Scientist: The target is a DUF3331 domain-containing protein from Caballeronia: MGPAANGHVSITIRERLTSRTASVSWSDSQLGCFAEQVWSLGRARVEDVCSISGEHIARGDPVFRPRKMRPPAINERSVIAAHHVLDAPLAE

The starting nanobody, numbered sequentially along its chain, is: QVQLQESGGGSVQAGGSLRLSCVASGSIYGIKSMDWYRQAPGKQRELVAGIESSGRTYYGDFVKGRFTISRDNAKNTVYLQMDSLKPEDTAVYYCAATQKLSSITSLYYWGHGTQVTVSS

Colleague: All structures and binding outcomes here are predictions, with no affinity measurements behind them.

Scientist: What happens with p.Glu52Arg in the binder's CDR2? The glutamate hydrogen-bonds to the backbone of target His56.

Colleague: Predicted binding is much weaker, and no reliable complex emerges. Glutamate can accept a hydrogen bond from a backbone NH, whereas arginine is a donor, so the substitution probably removes that link.

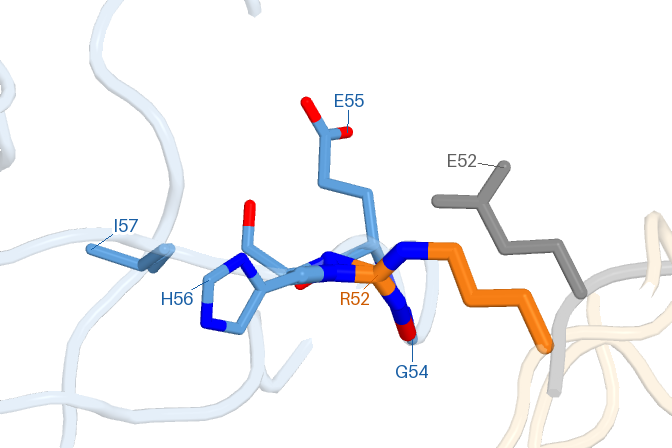
Close-up of p.Glu52Arg near target Gly54 to Ile57, with the old side chain gray, the new one orange and target residues blue. Only one of the repeated predictions is pictured each time, with dashes for its possible hydrogen bonds; the discussion ignores those that don't recur across predictions.

Scientist: In CDR1, Ser33 rests against target Gly54 and hydrogen-bonds to its backbone. What about p.Ser33Thr?

Colleague: The calculation strongly disfavors it and leaves the pose uncertain. The hydroxyl remains, so the added methyl may crowd a close approach to the target's backbone.

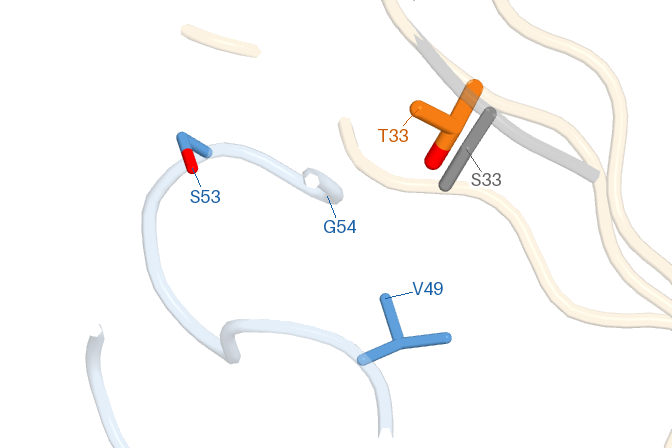
The p.Ser33Thr site with target Val49, Ser53 and Gly54.

Scientist: And p.Thr105Trp, where the CDR3 threonine hydrogen-bonds to target Thr12?

Colleague: It underperforms badly in silico, with no convincing binding mode. Trading a small hydroxyl-bearing side chain for a bulky indole likely sacrifices that bond.

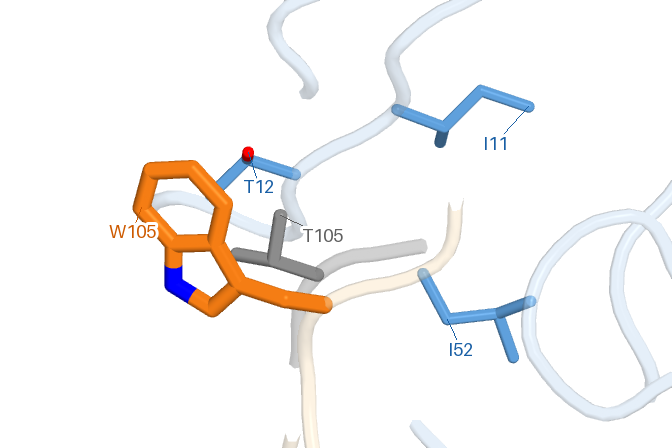
The p.Thr105Trp variant laid onto the earlier pose, beside target Ile11, Thr12 and Ile52.

Scientist: Lys32 in CDR1 only grazes target Ser53. How does p.Lys32Tyr fare?

Colleague: It is predicted to bind far worse, and its placement is unreliable. So slight a contact doesn't explain the loss.

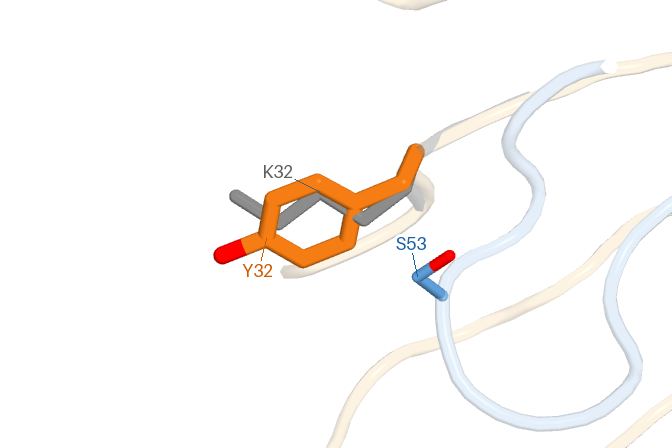
The p.Lys32Tyr site with target Ser53.

Scientist: Take p.Tyr58Val in CDR2. The tyrosine lies against target Val49 and His56.

Colleague: That is expected to reduce affinity sharply, with no trustworthy pose. Valine is probably too short to cover both residues as the ring does.

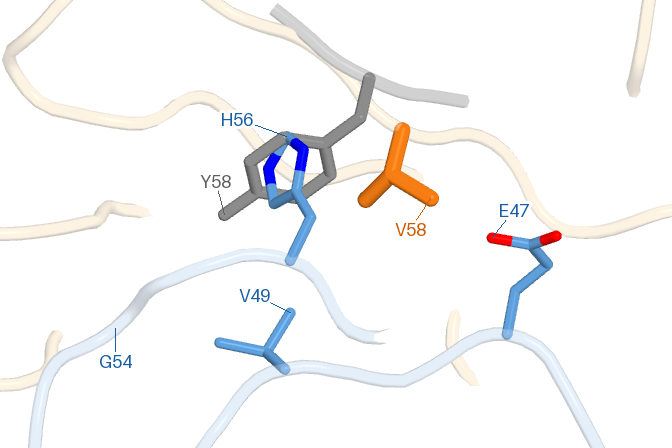
The p.Tyr58Val site with target Glu47, Val49, Gly54 and His56.

Scientist: Thr98 in CDR3 sits against target Gly54. What does p.Thr98Gly do?

Colleague: Predicted binding falls steeply, and the model settles on no dependable complex. Removing the side chain may leave a gap and loosen the base of the loop.

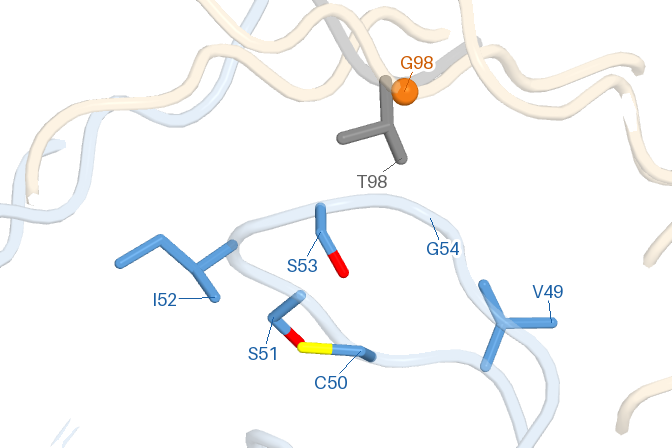
The p.Thr98Gly site with target Val49 to Gly54.

Scientist: Tyr108 in CDR3 makes a backbone-to-backbone hydrogen bond with target Val9. What about p.Tyr108Gln?

Colleague: This candidate is predicted to bind better and becomes the current lead. Gln108 keeps that bond and adds contact with target Ser51, while binder Trp110 gains a backbone bond to target Asn6. The slimmer, flexible side chain may let the two backbones pair more fully.

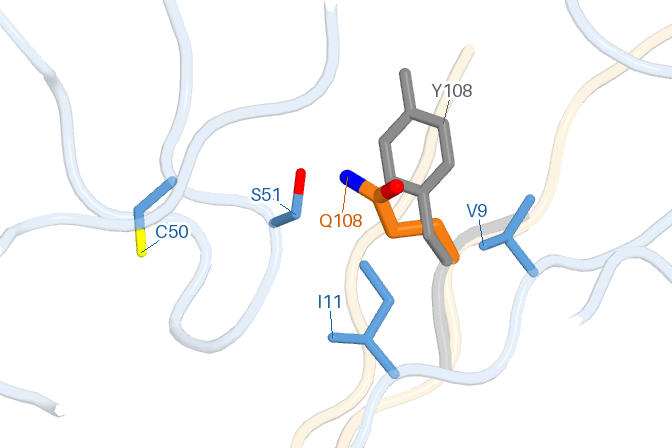
The p.Tyr108Gln site with target Val9, Ile11, Cys50 and Ser51.

Scientist: On that lead, how does p.Thr98Pro change things at the contact with target Gly54?

Colleague: It is heavily disfavored by the calculation. Proline still touches Gly54, and binder Leu4 and Gln44 gain hydrogen bonds to target Asn6 and Glu76, but binder Ser33 loses its packing against Gly54. The rigid ring may distort this patch, and additional bonds elsewhere don't compensate.

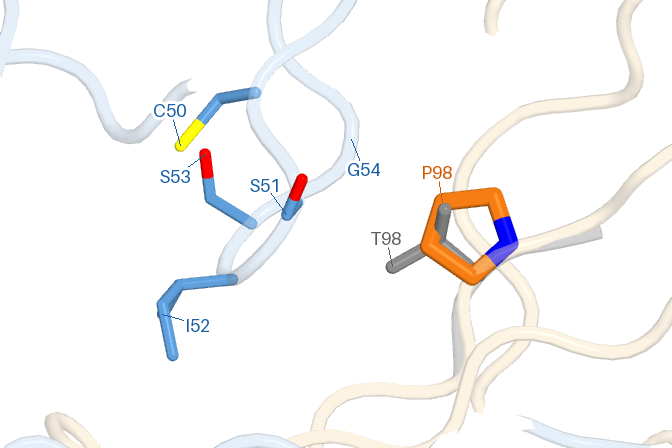
The p.Thr98Pro site with target Cys50 to Gly54.

Scientist: And p.Thr98Ser, at that same contact?

Colleague: It underperforms the current lead in silico, though less severely. Serine only brushes target Val49 and Gly54, while binder Arg45 and Gly111 gain hydrogen bonds to the backbones of target Pro3 and Asn6. Threonine's methyl branch seems to supply a fit that the hydroxyl alone cannot.

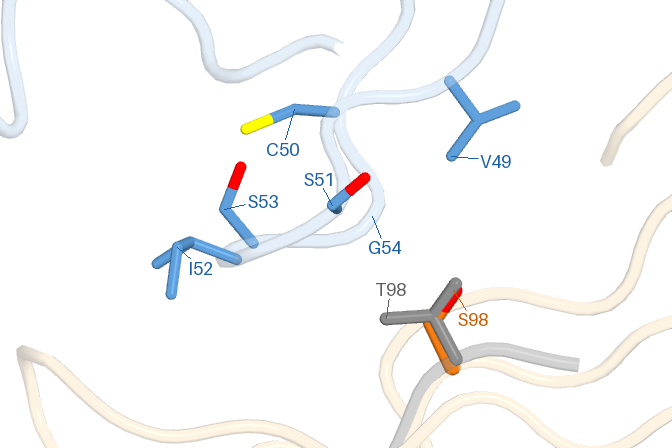
The p.Thr98Ser site with target Val49 to Gly54.

Scientist: What about p.Ser33His, replacing the serine that bonds to and nestles against target Gly54?

Colleague: Predicted binding is far weaker, without a credible pose. Threonine and histidine can both form hydrogen bonds, so their shared problem is probably size.

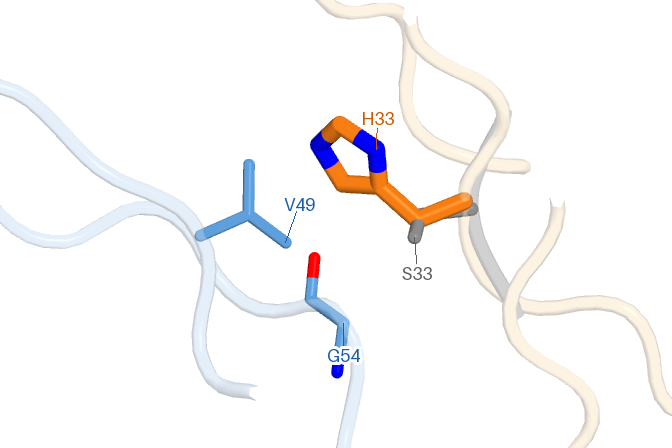
The p.Ser33His site with target Val49 and Gly54.

Scientist: The binder's Arg56, in CDR2, touches and hydrogen-bonds to the target's His56. How does p.Arg56Pro do?

Colleague: A large drop in affinity is expected, and the binding mode is unresolved. Proline lacks arginine's reach and hydrogen-bond donors, and it may also bend the loop.

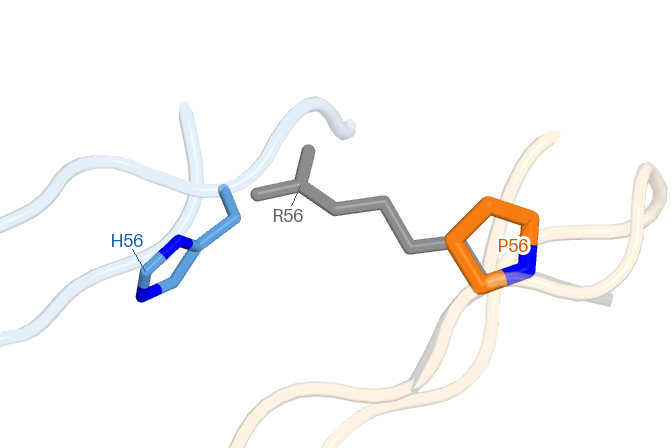
The p.Arg56Pro variant laid onto the earlier pose, beside target His56.

Scientist: Ser106 in CDR3 pairs its backbone with target Ile11, hydrogen-bonds to the backbone of Ser51 and contacts Ile52. What happens with p.Ser106Leu?

Colleague: It is predicted to bind much worse, with no well-defined complex. Leucine is probably too large for the space between the target's strand and that loop.

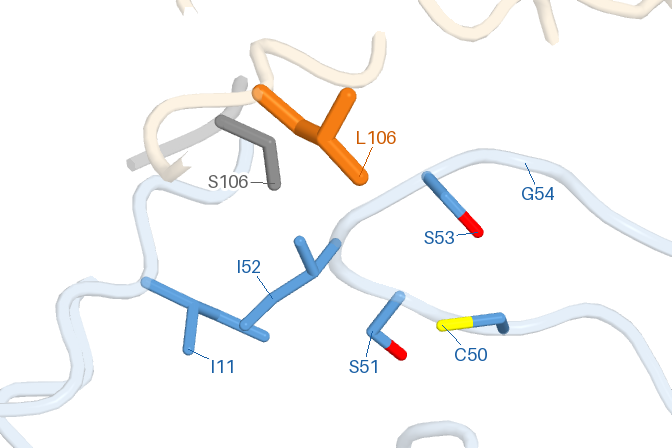
The p.Ser106Leu site with target Ile11 and Cys50 to Gly54.

Scientist: Consider p.Tyr59Trp in CDR2, where the tyrosine scarcely reaches target Glu47.

Colleague: The calculation disfavors it by a wide margin and cannot place the binder reliably. The interface contacts offer no clear reason.

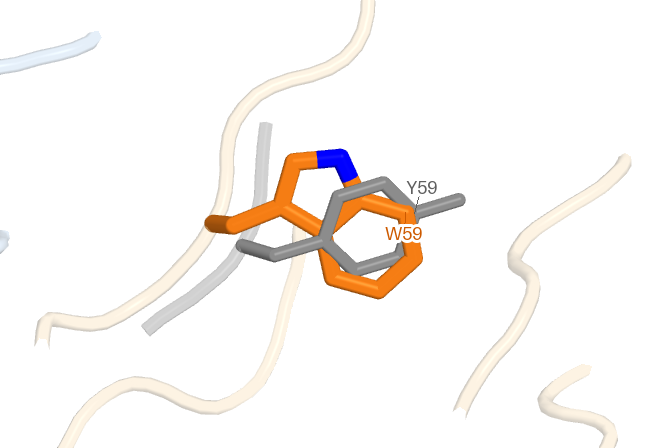
The p.Tyr59Trp variant laid onto the earlier pose, with no target residue close enough to draw.

Scientist: Ile104 in CDR3 shares a backbone hydrogen bond with target Ile13. And p.Ile104Pro?

Colleague: That candidate greatly underperforms in silico, and its pose is doubtful. Proline has no backbone NH and restricts the chain's shape, so it likely disrupts pairing with the target's strand.

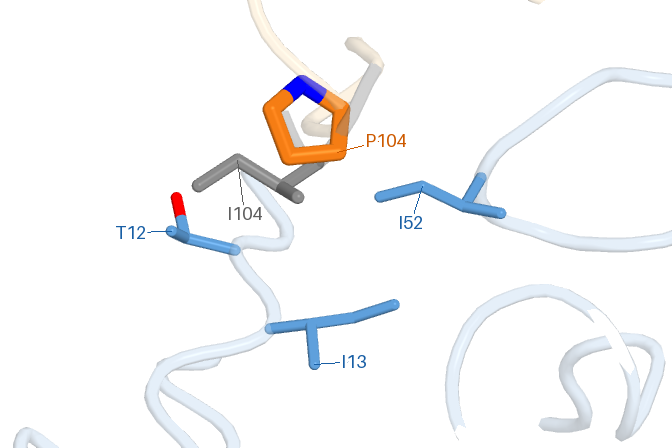
The p.Ile104Pro variant laid onto the earlier pose, beside target Thr12, Ile13 and Ile52.

Scientist: What about p.Ser106Ala, at the serine touching target Ile11, Ser51 and Ile52?

Colleague: It is expected to enhance affinity greatly, and it joins Gln108 in the current lead. Alanine gives up the bond to Ser51 but keeps the Ile11 backbone bond and the Ile52 contact. Binder Tyr94 and Ile104 now rest against target Ala5 and Ile13, respectively, and binder Gly111 gains a backbone bond to target Asn6. Given the leucine result, this spot seems to suit a side chain that is both nonpolar and very small.

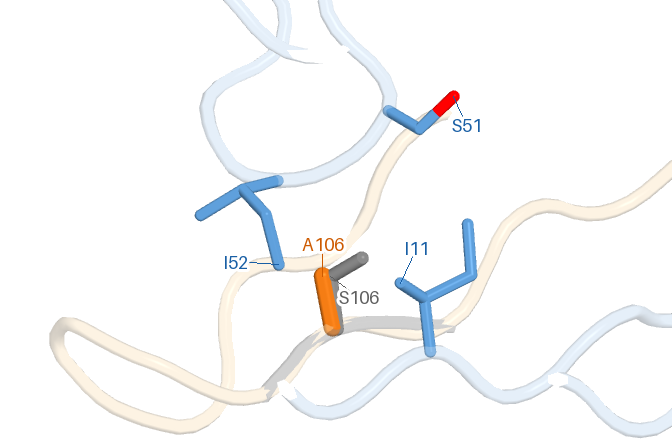
The p.Ser106Ala site with target Ile11, Ser51 and Ile52.

Scientist: Its CDR3 neighbor Leu107 lies against target Ser10. How does p.Leu107Thr compare?

Colleague: Predicted binding is stronger, so the current lead takes this substitution too. Thr107 contacts target His8 instead. Threonine favors extended backbones and may suit this polar face of the strand better than leucine.

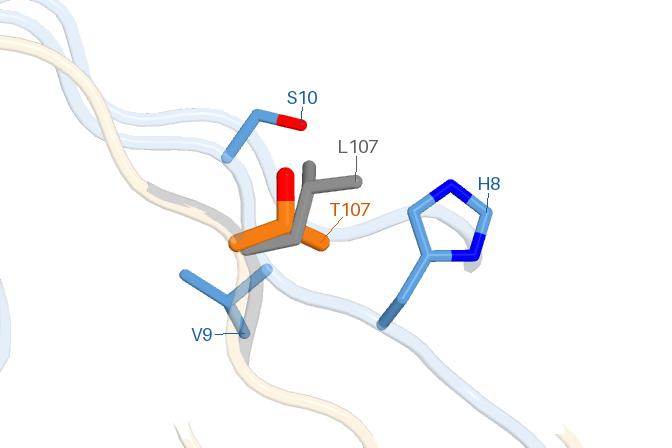
The p.Leu107Thr site with target His8, Val9 and Ser10.

Scientist: Gln108 pairs with target Val9 and touches Ser51. What does the reversal, p.Gln108Tyr, do in this background?

Colleague: It is predicted to bind far worse. The Val9 bond survives, but the Ser51 contact goes. Binder Arg45 and Trp110 lose their contacts with target Pro3, and Trp110 loses its backbone bond to target Asn6. That Asn6 bond accompanies glutamine in both comparisons, suggesting that position 108 affects how the target's N-terminal stretch is seated.

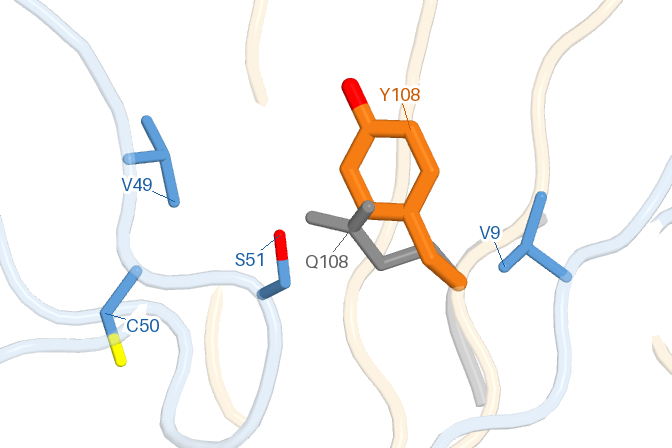
The p.Gln108Tyr site with target Val9, Val49, Cys50 and Ser51.

Scientist: And p.Tyr58Leu, replacing the ring that covers target Val49 and His56?

Colleague: It is disfavored relative to the current lead. Leucine keeps the His56 contact but trades Val49 for Glu47, and binder Ser33 loses its hydrogen bond to target Gly54. Neither aliphatic replacement seems to reproduce the broad, flat ring's fit.

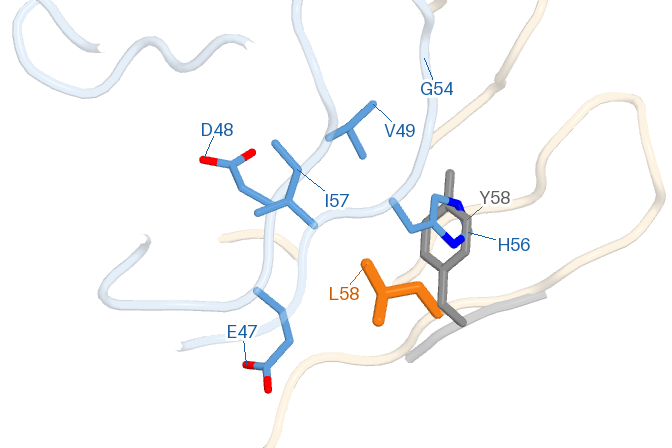
The p.Tyr58Leu site with target Glu47 to Val49, Gly54, His56 and Ile57.

Scientist: Which design comes out best overall?

Colleague: The one carrying p.Ser106Ala + p.Leu107Thr + p.Tyr108Gln. It far outperforms the start in silico and has a confidently modelled interface. Its sequence is: QVQLQESGGGSVQAGGSLRLSCVASGSIYGIKSMDWYRQAPGKQRELVAGIESSGRTYYGDFVKGRFTISRDNAKNTVYLQMDSLKPEDTAVYYCAATQKLSSITATQYWGHGTQVTVSS

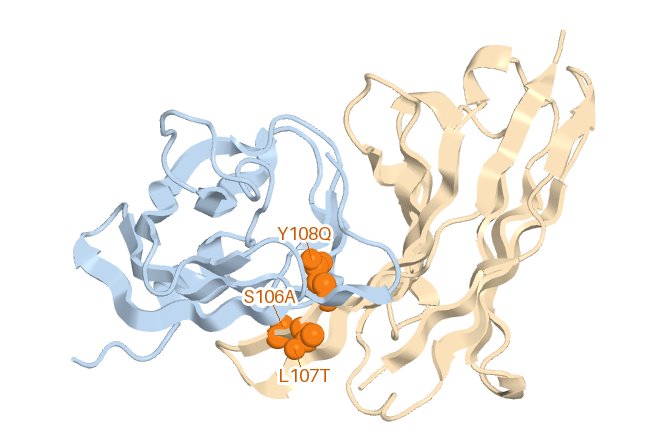
The final complex, with the target pale blue, the binder pale orange and the changed side chains as orange spheres.

Scientist: So what does this target want from a binder?

Colleague: The predictions favor an extended chain paired along the target's strand from Asn6 to Ile13, through backbone bonds from binder Ile104, Ala106, Gln108, Trp110 and Gly111. Along it, they prefer threonine at 105, a tiny nonpolar side chain at 106, a small polar branched one at 107 and slender glutamine at 108.

Around target Val49, Gly54 and His56, they favor keeping the binder's small Ser33, branched Thr98, aromatic Tyr58 and hydrogen-bonding Glu52 and Arg56. The framework also contributes in the model, though no candidate tests it: binder Tyr37 bonds to target Asp48, binder Leu47 covers target Glu47 to Val49, and binder Asp61 forms a salt bridge with target Arg59.

The calculations disfavor extra bulk at binder positions 33, 105, 106 and 108, smaller side chains at 58 and 98, charge reversal at 52, and proline at 56, 98 or 104. They also favor leaving Lys32 and Tyr59 in place, however little these touch the target.